User: The target is a DUF3310 domain-containing protein, or possibly one domain of it: MNKDMVNHPNHYNKGKYEVIDVIEDWGLGFSLGNAIKYIARCEHKGNKKQDLEKAIFYLKRELEKEE

The starting design is a 94-residue minibinder: PSLPERFIELVGDIRDVLRENGMELLADDAYDSYIYLRRVHRLGASLGEFIAAVNEVIEGFEIDAAEADDPTILNAALRALYRARRELRRLYAQ

In silico complex, binder last:
């Protein structure tokens, strides 16, 4: 089944750009990509606290790579 | 399909199951992980690099399961993912 044909809904960001396109254009890895995804999502999905906690988690994971 | 491709398709199947059960935000997260693994694979990752990406994706599902009010479906998904990762690790060890 071709999952590429099912576009991810643009309810993360009401602006000009889809967050997935930003992640790919900027070459972000999993941790930074997820951090930005949860920041973009947090005002729109009714789970703001949880989304902020996830963003912080993934920022910390990325920071750990700098040790 | 190769073992990495089978893992990618398993993540896609998990997304479909989550959506069918009305777990839309979790299904969206699973779809993002599916796209991530496809990108890693398409860019020519070694098996070791792919397994590292698999570990990142599995950790995401583990966090979701730990936060869920009813983790039944996520725990079943994790069991399938652990089995598939074990196969990847066995291939890597050869």

Where do they meet?

Advisor: The binder's second and third helices lie against a largely helical target surface, including aromatic Phe30 and positively charged Lys37, Arg41 and Lys54. All structures and binding effects here are computed predictions, with no experimental measurements behind them.

User: Binder Tyr31, in helix 2, rests against target His8. What does Y31N do?

Advisor: Computed binding is about the same, so the start remains the running best. The asparagine finds no lasting partner and the binder shifts, suggesting that the His8 contact is dispensable.

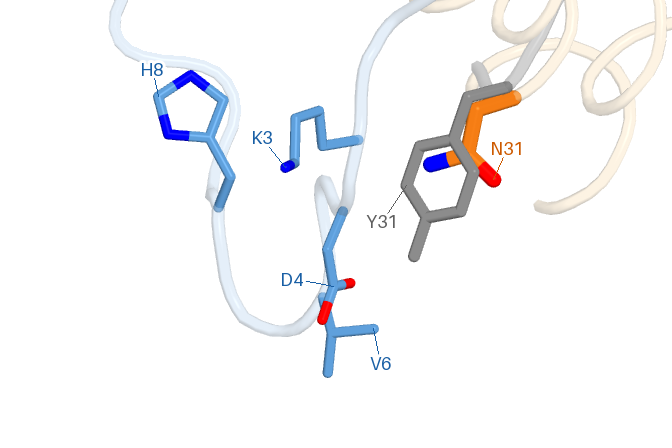
Y31N near target Lys3, Asp4, Val6 and His8, with the old side chain gray, the new one orange and target residues blue. Here and below, any dashes link polar atoms that lie close in one sampled model; the text follows the consensus of the predictions, so the two can differ.

User: And R38K? Binder Arg38, on the same helix, has no stable target contact.

Advisor: Predicted binding holds level. Lysine keeps the charge and likewise finds no partner. The change is not kept.

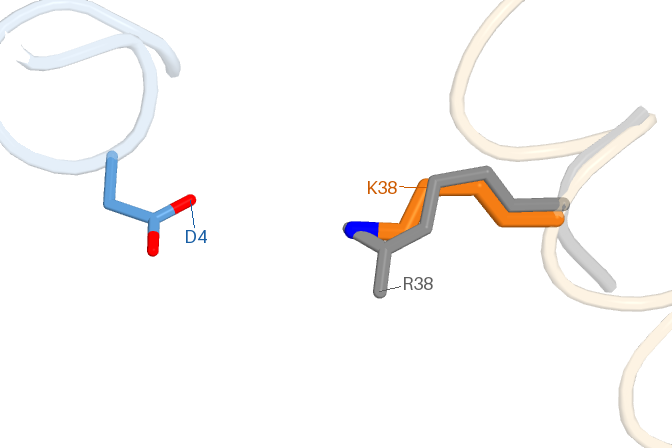
R38K beside target Asp4.

User: Binder Asp29, in helix 2, forms salt bridges with target Lys37, Arg41 and Lys54, and touches and hydrogen-bonds to Tyr38. What about D29Y?

Advisor: It is expected to hurt. The mutant cannot be placed reliably on the target, plausibly because a neutral ring cannot replace the charge pairing with that positive cluster.

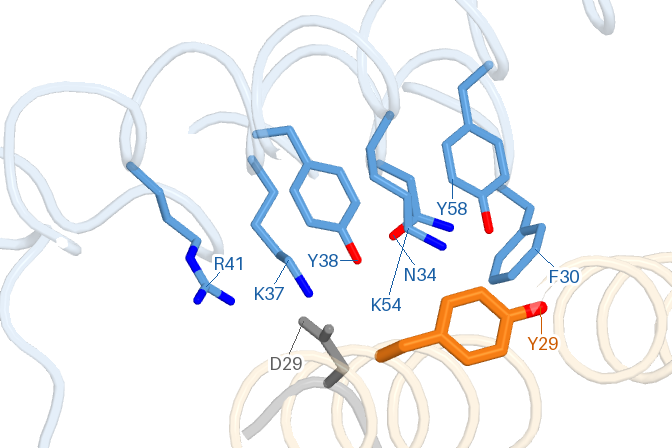
D29Y among target Lys37, Tyr38, Arg41 and Lys54.

User: Binder Gly60, in helix 3, only grazes target Tyr58. How does G60Q fare?

Advisor: Computed binding is essentially unchanged, and glycine stays. Glutamine reaches target Phe30 and hydrogen-bonds to Asn34 and Tyr58, but the cost of immobilizing and dehydrating it may cancel the gain.

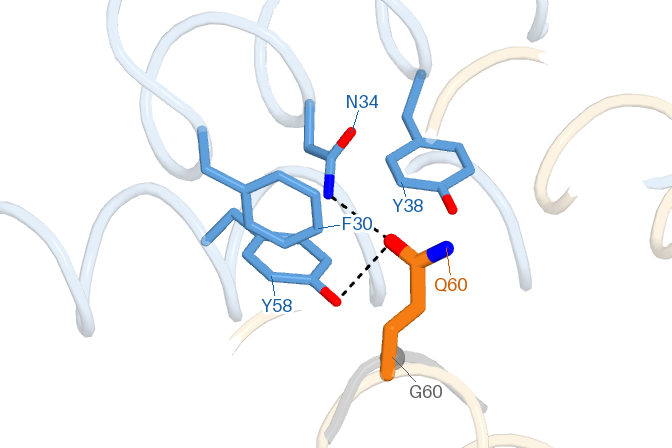
G60Q with target Phe30, Asn34, Tyr38 and Tyr58.

User: Binder Arg39, in helix 2, hydrogen-bonds to the backbone of target Leu28. What happens with R39E?

Advisor: The change is predicted to impair binding, and no dependable arrangement of the complex emerges. Glutamate cannot donate that hydrogen bond, which may explain the loss.

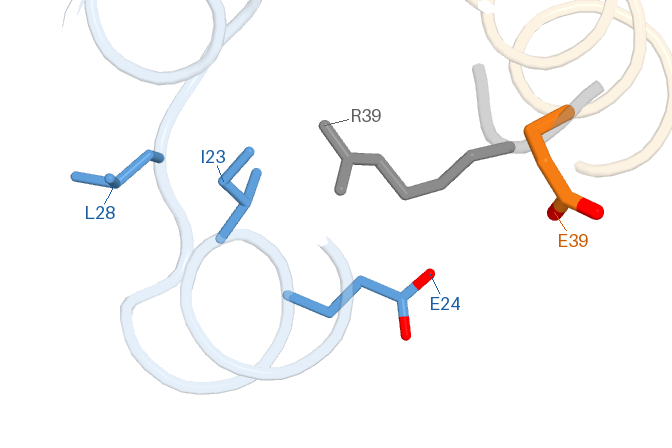
R39E near target Ile23, Glu24 and Leu28.

User: Binder Asp32, in helix 2, hydrogen-bonds to target Tyr12 and pairs with Lys37. What about D32F?

Advisor: Computed binding goes up sharply, making this mutant the running best. The binder repositions, and the ring nestles among target Ile23, Phe30, Gly33, Asn34 and Lys37. Burying a hydrophobic group there probably outweighs the lost polar contacts.

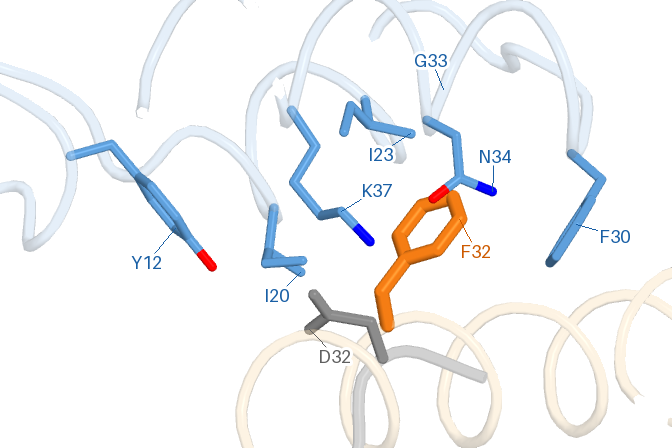
D32F with target Tyr12, Ile23, Phe30, Gly33, Asn34 and Lys37.

User: With D32F carried forward, binder Arg39 still bonds to target Leu28's backbone. What does R39Y do?

Advisor: Computed binding goes down. Tyrosine lies against target Glu24, and binder Ile35 gains contact with target Ile20, but the backbone bond is gone. Both replacements suggest that arginine's reach and hydrogen bonding matter here.

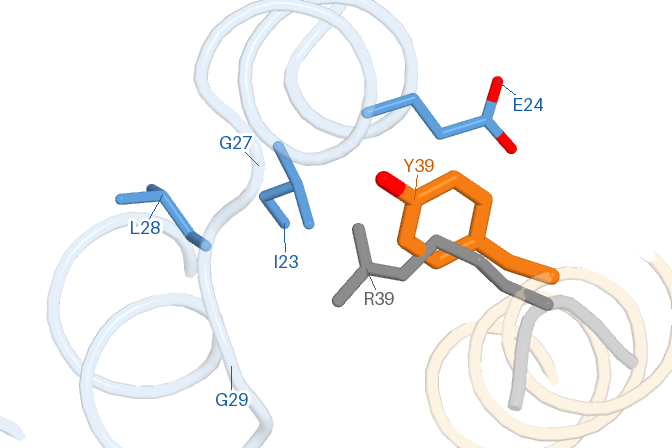
R39Y beside target Glu24, Gly27 and Leu28.

User: Binder Leu25, in helix 2, leans on target Arg41 and Lys45. And L25V?

Advisor: This is expected to hurt. Valine keeps target Arg41 but loses Lys45, probably because it is shorter. An added contact between binder Ile35 and target Ile20 does not compensate.

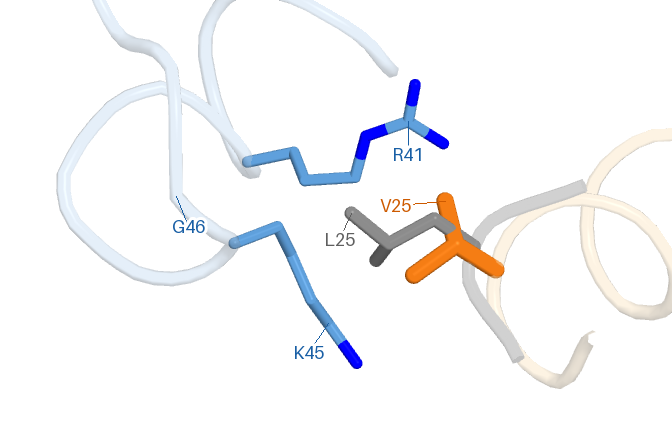
L25V with target Arg41, Lys45 and Gly46.

User: Binder Asp28, in helix 2, just brushes target Tyr12. How about D28E?

Advisor: It makes little difference to predicted binding, so aspartate stays. The longer glutamate touches and hydrogen-bonds to target His11 and Tyr12, though such bonds may merely replace bonds to water.

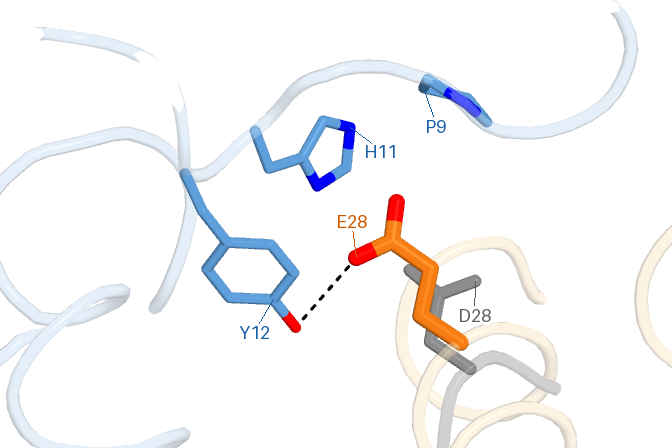
D28E near target Pro9, His11 and Tyr12.

User: Binder Phe32 sits among target Ile23, Phe30, Gly33, Asn34 and Lys37. What follows from F32A?

Advisor: Computed binding drops. Alanine only skims target Ile20 and Lys37, although binder Arg39 gains contact with target Gly27. Together with the aspartate comparison, this suggests the site favors hydrophobic bulk.

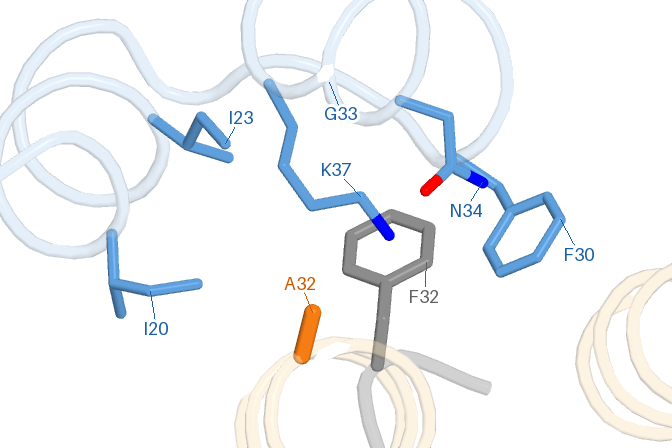
F32A among target Ile20, Ile23, Phe30 and Lys37.

User: Binder Glu24, in helix 2, has a glancing contact with target Lys45. What does E24K do?

Advisor: Predicted binding stays about level, and the change is not kept. The lysine has no persistent partner, so this position probably lies too far out for its charge to matter.

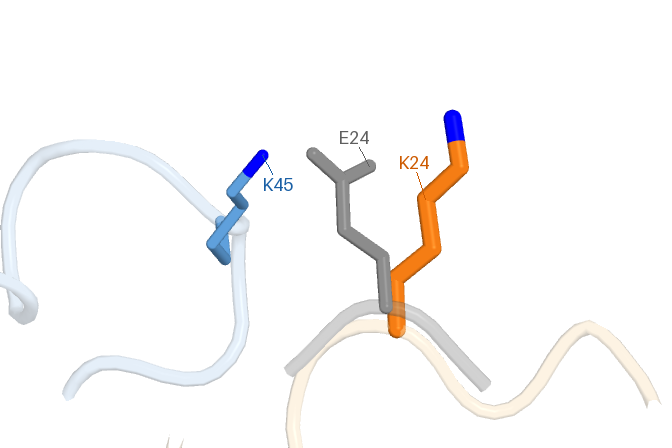
E24K beside target Lys45.

User: Binder Val57, in helix 3, rests on target Phe30. What about V57F?

Advisor: It is predicted to impair binding severely. The ring still meets target Phe30, but other contacts rearrange. Binder Leu25 loses target Arg41, binder Ile35 trades target Glu24 for Ile20, and target Lys54 switches from binder Glu67 to Asp29. The larger residue may crowd a snug fit.

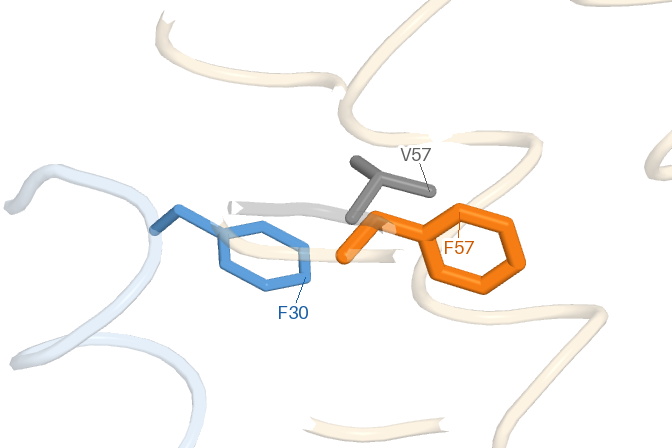
V57F against target Phe30.

User: Binder Tyr36, in helix 2, covers target Gly29 and Phe30. How does Y36V fare?

Advisor: Computed binding goes down steeply. Valine retains only target Phe30. Binder Asp29 loses its hydrogen bond to target Tyr38, binder Leu25 moves from target Arg41 to His11, and binder Arg39 picks up target Gly27. The broad ring probably helps seat the whole helix.

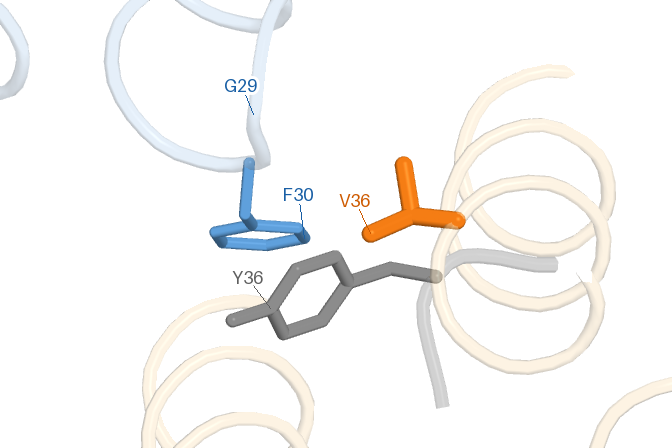
Y36V with target Gly29 and Phe30.

User: Binder Glu56, in helix 3, also touches target Phe30. And E56W?

Advisor: The change is expected to hurt. Tryptophan contacts target Phe30 and Lys65, and binder Tyr31 meets target His8, but binder Tyr36 loses target Gly29. Extra bulk may disturb the neighboring packing.

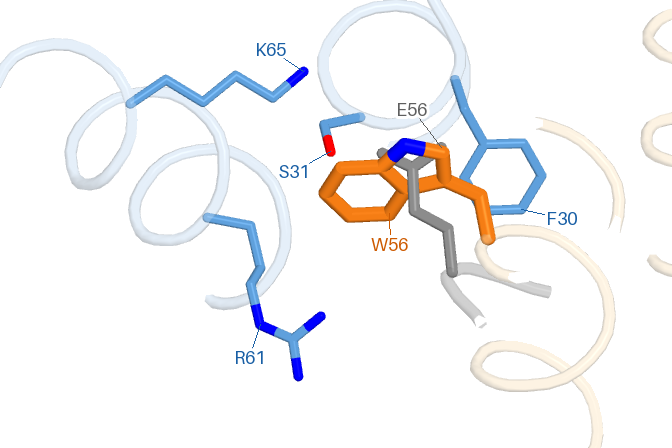
E56W near target Phe30, Ser31, Arg61 and Lys65.

User: Binder Ile35, in helix 2, lies against target Glu24. What happens with I35R?

Advisor: It is predicted to improve binding, so D32F+I35R becomes the running best. Arginine runs along target Ile20 and forms salt bridges with Asp21 and Glu24. Its hydrocarbon stem and positive tip appear to suit this mixed hydrophobic and acidic patch.

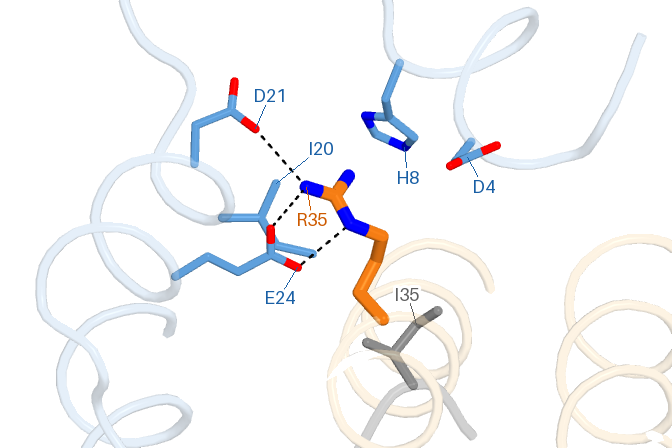
I35R with target Ile20, Asp21 and Glu24.

User: Binder Asp29 now pairs with target Lys37 and Arg41 and hydrogen-bonds to Tyr38. What does D29K do?

Advisor: Computed binding falls a long way. Those contacts vanish, and the lysine hydrogen-bonds to target Tyr58 while sitting near positive Lys54. As with D29Y, losing the negative charge is the likely cause, here compounded by repulsion.

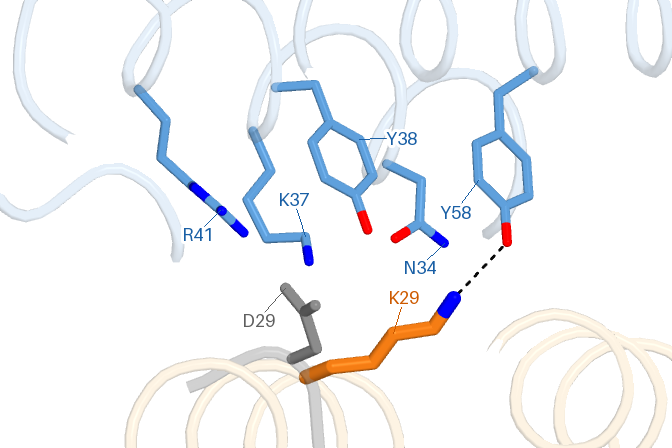
D29K among target Lys37, Tyr38, Arg41 and Tyr58.

User: Binder Asp64, in helix 3, forms a salt bridge with target Lys54. How about D64L?

Advisor: It is expected to help, and joins the running best. Leucine only grazes target Tyr38 and Lys54. Binder Asp28 gains a salt bridge with target Arg41, while binder Glu56 loses one with target Lys65. These contacts do not clearly explain the gain, though leucine's greater preference for helices may contribute.

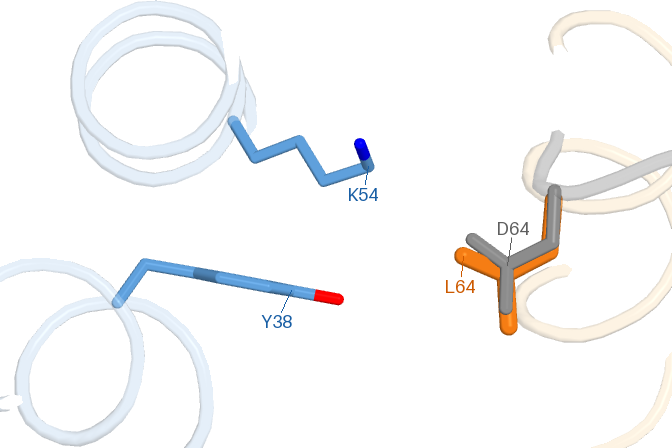
D64L beside target Tyr38 and Lys54.

User: Which design is best overall?

Advisor: D32F+I35R+D64L, with computed binding far above the start and a confidently predicted interface. Its sequence is: PSLPERFIELVGDIRDVLRENGMELLADDAYFSYRYLRRVHRLGASLGEFIAAVNEVIEGFEILAAEADDPTILNAALRALYRARRELRRLYAQ

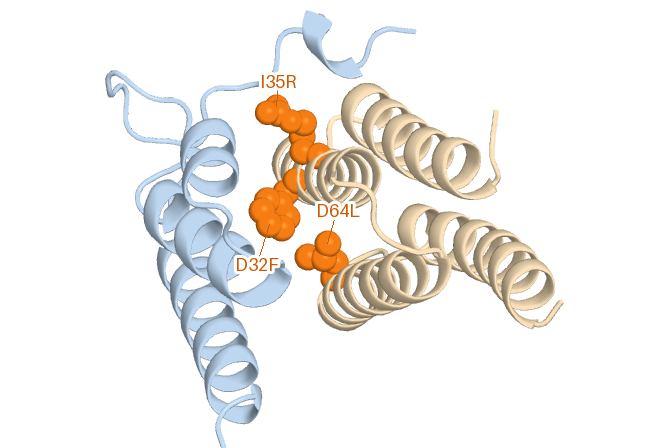
The whole complex, with the target pale blue, the binder pale orange and the side chains from D32F+I35R+D64L as orange spheres.

User: What does this target want from a binder?

Advisor: The predictions favor a closely fitted hydrophobic center around target Phe30, with aromatic rings at binder positions 32 and 36 and a compact valine at 57.

Around it, they favor matched polar groups. Binder Asp29 faces target Lys37 and Arg41, binder Arg35 faces target Asp21 and Glu24, and binder Arg39 reaches the backbone of target Leu28. Leucine is preferred over valine at binder position 25 and over aspartate at 64.

They argue against replacing the binder's acid at 29 or arginine at 39, shrinking the rings at 32 and 36, or putting large aromatics at 56 and 57. Extra hydrogen bonds from positions 28 and 60 bring no predicted benefit, so added contacts alone are a poor guide.